# Recognition of a DUF1844 domain-containing protein by a helical minibinder

The surface that the binder covers on this bacterial DUF1844 domain-containing protein is made of two helices and the loops beside one of them. The helices present aromatic rings and leucines among small hydroxyl-bearing side chains and an aspartate, while the loops add prolines and exposed backbone. The binder, 66 residues long, meets this surface with its first two helices and the turn between them.

Target sequence: MADEKQPAPIDFYTFVLSLGSSAFVHLGDAPHPETGEIAQANLLLAKQTIDILSMLAEKTKGNLTDEEARFLENLLTDLRLRYVGKSSGR

Starting binder sequence: DERREEFRRAARSFLRFLVRMGRRYGLSDEDIERIARWYAREDAPDDEELQELFIEVYREVLEELQ

Co-folded model of the target and the binder:
């Protein structure tokens, strides 16, 4: 009965928010889950993570509920604004 | 023990962020709890006691941020 002992598969919101949380950590805007501390921004990794989310948005076009699409769009908008601000200001 | 207190501190710091951001993007408390339980398994994959501690901290954060 291996299926009964398997954890439930990751859902869309968990996957997307976990990725977004990683981007916030790389931007220096969220504490790292392992240390609980906000570290210096790593804009290379932040950009990488934002690009992954952007690709997800493109590949899922037309296949998301309205709520899912709004969630992903709002997250990406916030991340992009923060990235531009960090990359242009220092 | 000191490792356990360090885990609790780190969890609280991150979980404050998680709850605030989940709510900001319109997630229900049920969705946020499901995400918190996923992080508990990722952070302590073979330690059910630490997983339960992580969720205890989540509940404390939820009350704090009402």
């Amino acid at each position: 009965m291996a299926d009964e002992k398997q954890p439930a598969p990751i859902d869309f919101y968990t996957f997307v928010l976990s990725l977004g949380s990683s981007a916030f950590v790389h931007l220096g805007d969220a504490p790292h889950p392992e240390t609980g501390e906000i570290a210096q921004a790593n804009l290379l990794l932040a950009k990488q993570t934002i690009d992954i989310l952007s690709m997800l948005a493109e590949k899922t076009k037309g296949n998301l509920t309205d709520e899912e699409a709004r969630f992903l769009e709002n997250l990406l908008t916030d991340l992009r604004l923060r990235y531009v601000g960090k990359s242009s200001g220092r | 023990d000191e490792r356990r207190e360090e885990f609790r501190r780190a969890a609280r710091s991150f979980l404050r962020f998680l709850v605030r951001m989940g709510r900001r993007y319109g997630l229900s408390d049920e969705d946020i709890e499901r995400i918190a339980r996923w992080y508990a398994r990722e952070d302590a994959p073979d330690d059910e006691e630490l997983q339960e501690l992580f969720i205890e901290v989540y509940r404390e954060v939820l009350e704090e941020l009402q």

All structures here are predicted, and all changes in binding come from a computational model's assessment of them, not from measurement. Each trial mutates the best design so far, and its mutations are carried forward only where stated.

## The first helix against the target's helices

Trial 1 makes M21R+Y39E. The binder's M21, in its first helix, rests against target F24, and Y39, in its second, touches target S18. There is reason, from the prediction, to expect that the pair makes binding much weaker. The variant cannot be placed on the target with confidence, and the loss cannot be assigned to either mutation.

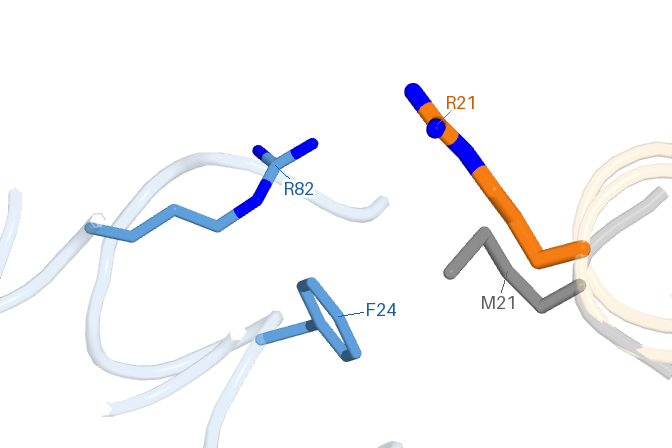
M21R near target F24 and R82, with the variant laid onto the earlier pose, the old side chain gray, the new one orange and target residues blue. Dashes in these pictures mark polar contacts in a single prediction; the description keeps to bonds found in a majority of the models.

Trial 2, F17W, enlarges a first-helix ring that sits among target S21, F24, A30 and P31. According to the prediction, this variant binds far worse than the best design so far. No reliable pose emerges, perhaps because an indole is too large for the niche between the target's helix and loop.

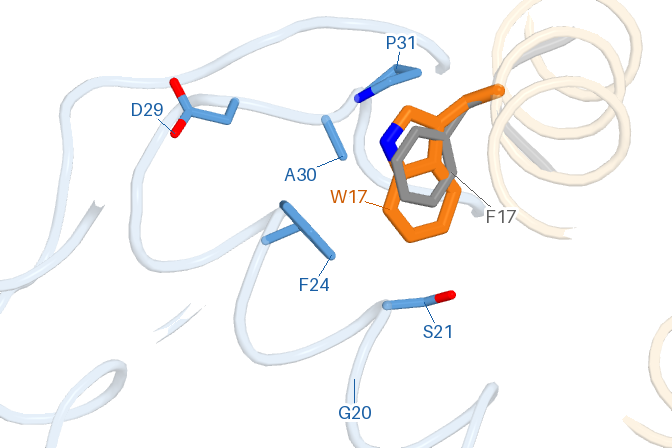
F17W, overlaid on the earlier pose, with target S21, F24, A30 and P31.

Trial 3, M21G, removes the side chain that leans on target F24. Where this mutation is made, predicted affinity falls steeply. The binder's placement becomes uncertain; glycine offers no side chain for packing and may also loosen the helix.

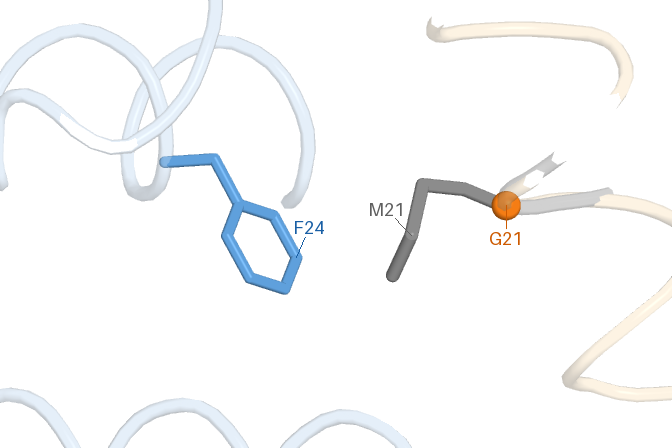
M21G, overlaid on the earlier pose, beside target F24.

Trial 4, R24Y, replaces a first-helix arginine that forms a salt bridge with target D78. The variant's computed affinity is seemingly much lower than that of the best design so far. The binder adopts a different pose, in which the tyrosine has no lasting partner. The charge pair probably helps hold the helix in register.

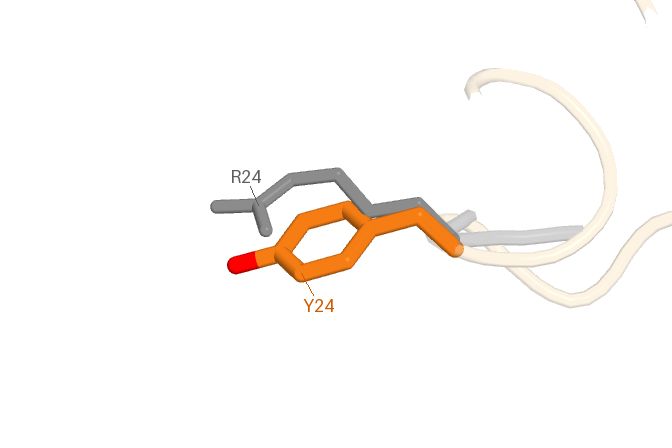
R24Y, with the old binder laid onto the new pose and no target residue near enough to draw.

## The second helix along the target's T14 and S18

Trial 5 makes D31M+I35T in the second helix, where D31 touches target Y13 and I35 touches target T14 and L17. By the model's reckoning, the variant is a stronger binder, and both mutations are kept. The new residues retain those partners, while binder M21 gains contact with target L17, G20 and S21. Methionine may suit a tyrosine ring better than aspartate does, and the smaller threonine may let the binder settle closer, but their contributions are not separated.

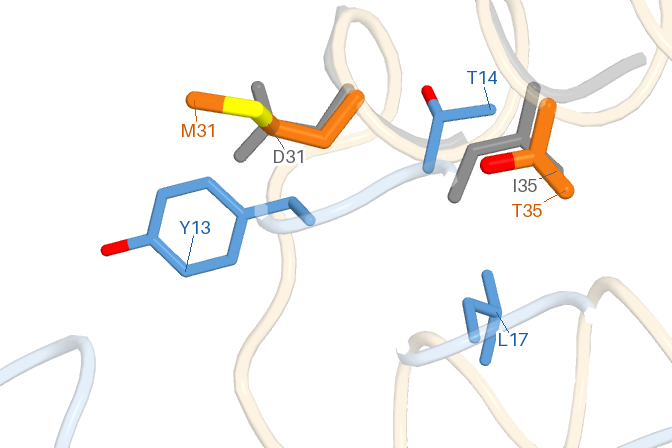
D31M+I35T with target Y13, T14 and L17.

Trial 6 makes W38F+D43P farther along that helix. Binder W38 lies on target I10 and T14, and D43 sits near the like charge of target E34. The pair probably leaves the modelled binder holding on far less tightly. F38 keeps the same neighbors, P43 only grazes target E34, and binder M21 loses target G20. A smaller ring, a proline disturbing the helix, or both could be responsible.

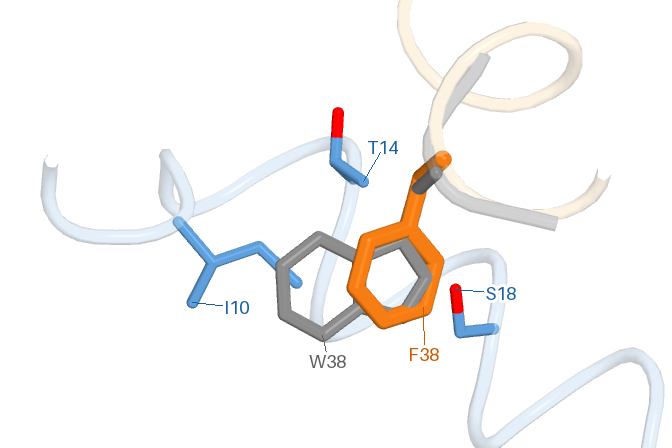
W38F with target I10, T14 and S18.

Trial 7 makes Y39E alone, replacing a tyrosine that contacts target S18 and hydrogen-bonds to its backbone. The calculation gives reason to expect stronger binding, and the mutation is carried forward. The glutamate hydrogen-bonds to target S18, which binder T35 now also reaches. A slimmer polar side chain may fit around this serine more easily than a ring.

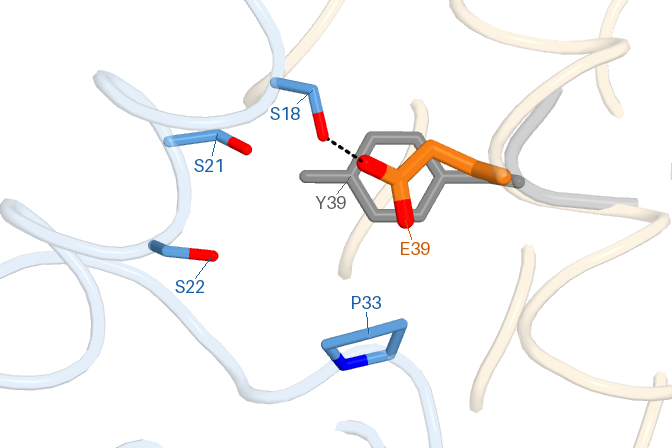
Y39E with target S18, S21, S22 and P33.

## Around the target's F24 and D78

Trial 8, Y25R, changes a first-helix tyrosine that lies against target F71, N74, L75 and D78 and hydrogen-bonds to the aspartate. The prediction has this variant binding much worse than the best design so far. Arginine forms a salt bridge with target D78 and still touches F71 and L75, but contact with target N74 disappears, as does that between binder M21 and target G20. The charge pair apparently cannot replace the ring's broad packing.

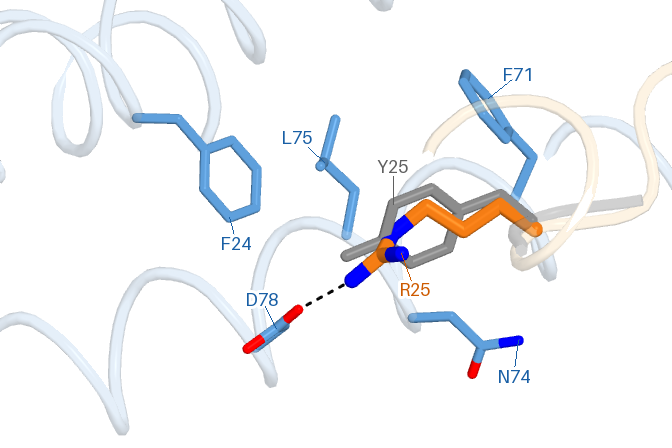
Y25R with target F71, N74, L75 and D78.

Trial 9, M21W, replaces a methionine now touching target L17, G20, S21 and F24. With this mutation, expected affinity drops sharply. Tryptophan keeps those partners and adds target L75, but binder T35 loses target S18, and binder R24 comes near the like charge of target R82. The rigid ring may gain its local contact by displacing the binder elsewhere.

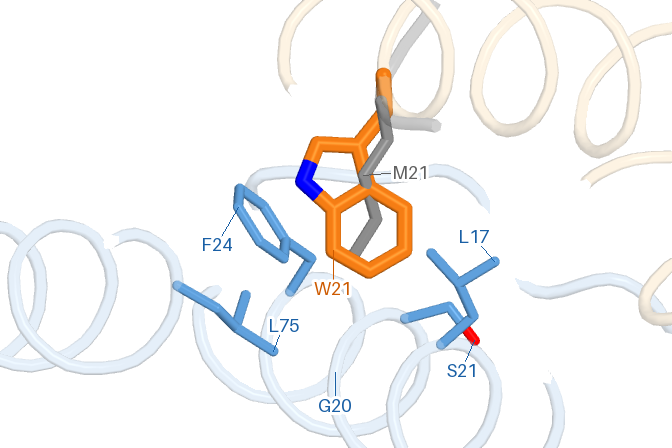
M21W with target L17, G20, S21, F24 and L75.

Trial 10, Y25L, puts an aliphatic side chain in place of the ring that spans target F71, N74, L75 and D78. Predicted affinity appears far lower than for the best design so far. The model finds no dependable arrangement for the complex. Greasiness alone seems insufficient here, since leucine has neither tyrosine's flat face nor its hydroxyl.

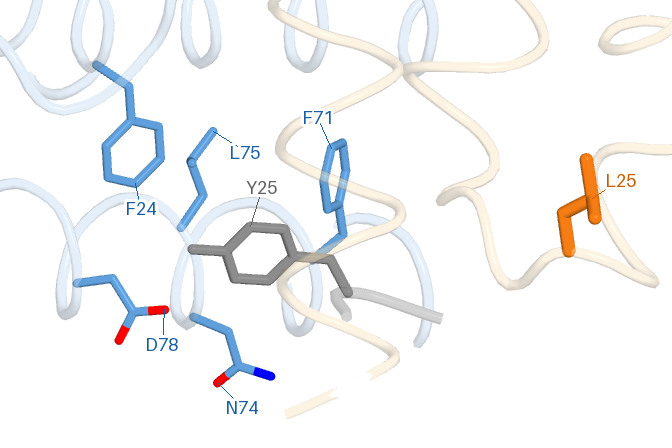
Y25L, overlaid on the earlier pose, with target F71, N74, L75 and D78.

Trial 11 makes M21R alone, again replacing the methionine against target L17, G20, S21 and F24. The model reckons this variant a stronger binder, and it becomes the best design so far. Of those partners arginine keeps only F24, but it forms a salt bridge with target D78. Its flexible stem can plausibly lie along the ring while its charged tip reaches the carboxylate. The design now includes both mutations of trial 1, so their predicted effect depends on the background, which here contains D31M+I35T.

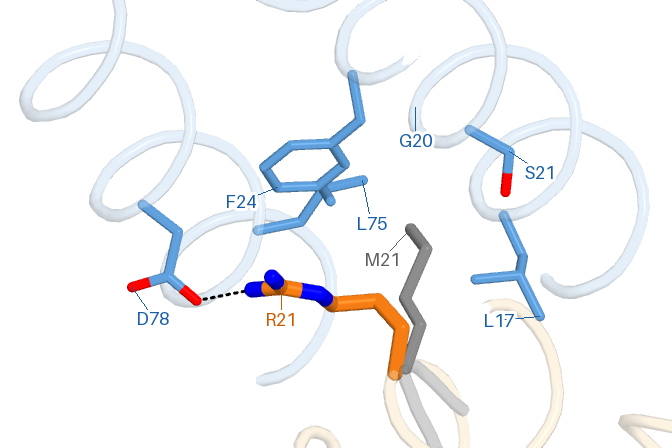
M21R with target L17, F24, L75 and D78.

## The target's L17 and S18 and their neighbors

Trial 12 makes T35V+W38F in the second helix. Binder T35 contacts target T14, L17 and S18, and W38 covers target I10 and T14. In the model, the pair probably leaves binding much looser. With no trustworthy pose, the contacts cannot say which mutation matters.

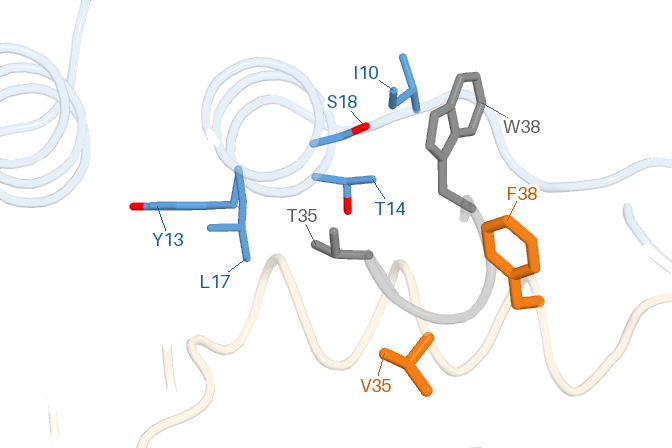
T35V+W38F, overlaid on the earlier pose, with target I10, T14, L17 and S18.

Trial 13 isolates T35V, exchanging a hydroxyl for a methyl group beside target T14, L17 and S18. Binding is expected to be much weaker. The pose is again uncertain, so valine alone suffices for a large predicted loss. Because the two side chains are similar in shape, polarity may matter, although the threonine shows no hydrogen bond to the target in the best design so far.

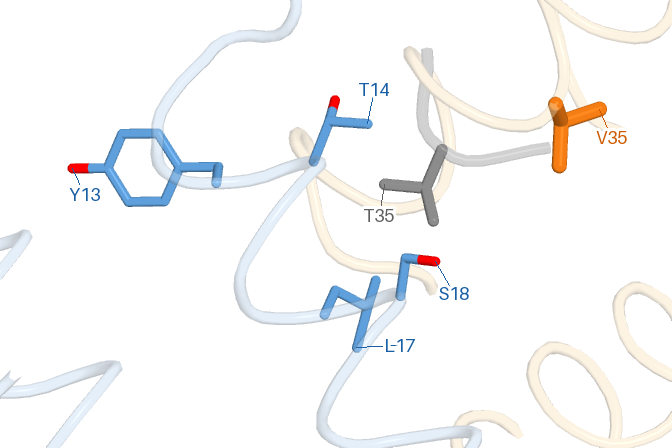
T35V, overlaid on the earlier pose, with target Y13, T14, L17 and S18.

Trial 14, E39T, shortens the residue that hydrogen-bonds to target S18. According to the prediction, the variant binds about as well as the best design so far, and E39 stays. Threonine gives up the hydrogen bond and touches target P33 instead, perhaps an even exchange.

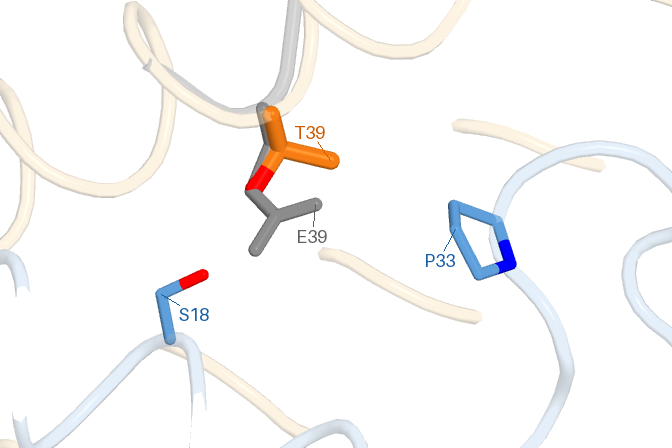
E39T with target S18 and P33.

Trial 15, L18K, changes a first-helix leucine that meets target L17. Where lysine is introduced, computed affinity falls a long way. It only brushes target L17, S18 and S21, while binder F17 loses target S21 and binder T35 loses target S18. A charge in this nonpolar contact likely disturbs the surrounding packing.

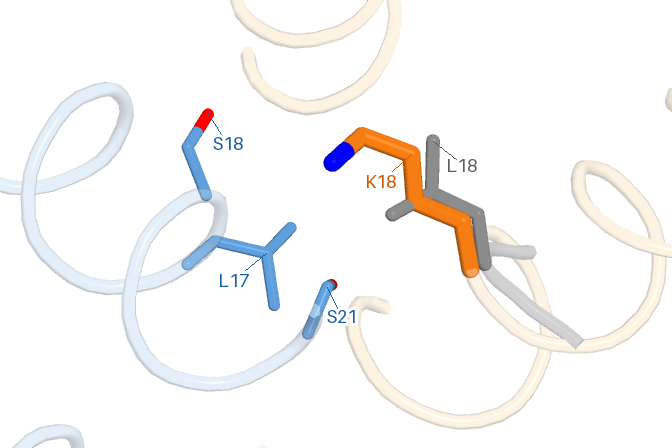
L18K with target L17, S18 and S21.

Trial 16, T35L, puts a larger, nonpolar residue in place of the threonine against target T14, L17 and S18. Modelled affinity is seemingly far below that of the best design so far. No convincing pose is found. As with valine, this suggests a preference for a small polar residue in the present design, though the starting binder did accommodate isoleucine.

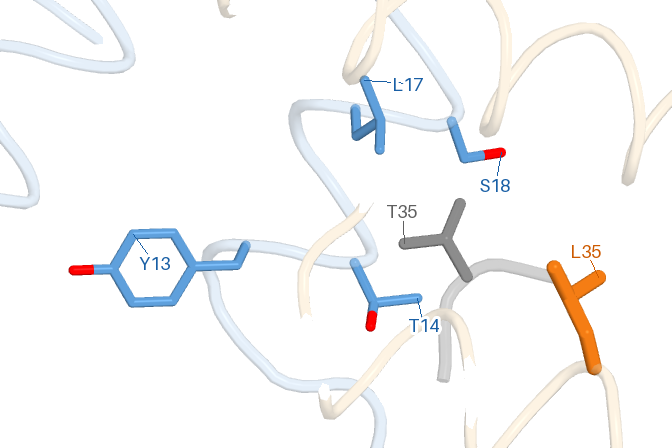
T35L, overlaid on the earlier pose, with target Y13, T14, L17 and S18.

## The target's loops

Trial 17 makes R41H+D43N in the second helix. Binder R41 touches target P7, and D43 touches target P33 close to the negative E34. By the model's reckoning, the variant is about as good a binder as the best design so far, and neither mutation is kept. Histidine makes no persistent contact, while asparagine keeps target P33 without the charge repulsion. These peripheral changes may be minor, or they may cancel.

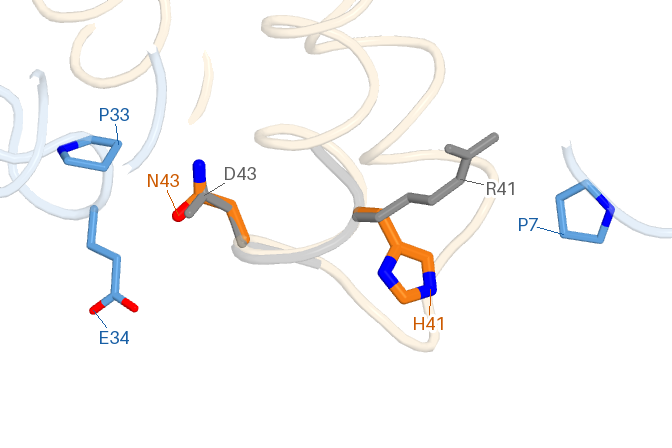
R41H+D43N with target P7, P33 and E34.

Trial 18, A10W, enlarges a first-helix alanine that sits against the target's own T35. The prediction is that this probably leaves the binder attached far less tightly. Tryptophan reaches target P31 and P33, but binder S13 loses its packing and backbone hydrogen bond with target G36, and binder F14 loses target P33. The bulk seems to pry the loop away. A new hydrogen bond from binder T35 to target T14 and contact between binder W38 and target S18 evidently do not compensate.

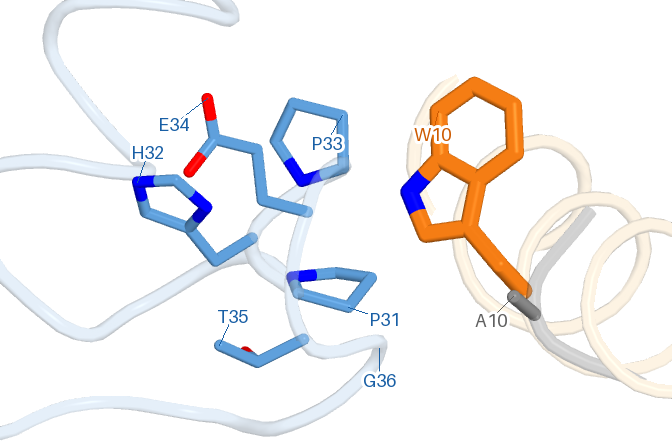
A10W with the target loop from P31 to G36.

## The interface as a whole

The best design overall is that of trial 11, which carries M21R+D31M+I35T+Y39E and is predicted to bind far better than the start, with a confidently modelled interface.

Final binder sequence: DERREEFRRAARSFLRFLVRRGRRYGLSDEMIERTARWEAREDAPDDEELQELFIEVYREVLEELQ

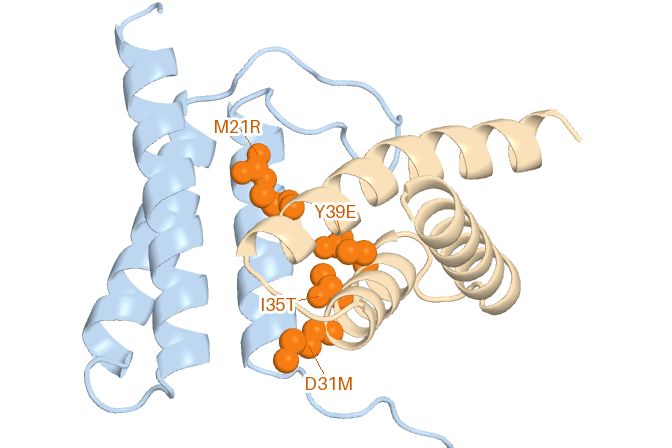
The final complex, with the target pale blue, the binder pale orange and side chains that differ from the start as orange spheres.

On the binder's first helix, the predictions favor arginines at 21 and 24 and a tyrosine at 25, all converging on target D78, with the tyrosine ring also covering target F71 and L75. They favor phenylalanine at 17 beside target F24, leucine at 18 against target L17, and a small residue at 10 that leaves binder S13 and F14 in reach of the target's loop.

On the second helix, they favor threonine at 35 and a polar residue such as glutamate or threonine at 39. Methionine at 31 and tryptophan at 38 supply nonpolar packing, although neither position is tested alone, and 41 and 43 tolerate a joint polar replacement. The predictions disfavor tryptophan at 10, 17 or 21, glycine at 21, lysine at 18, tyrosine at 24, loss of the ring at 25, and valine or leucine at 35. Added charge is favored where it finds a partner and the neighboring residues accommodate it.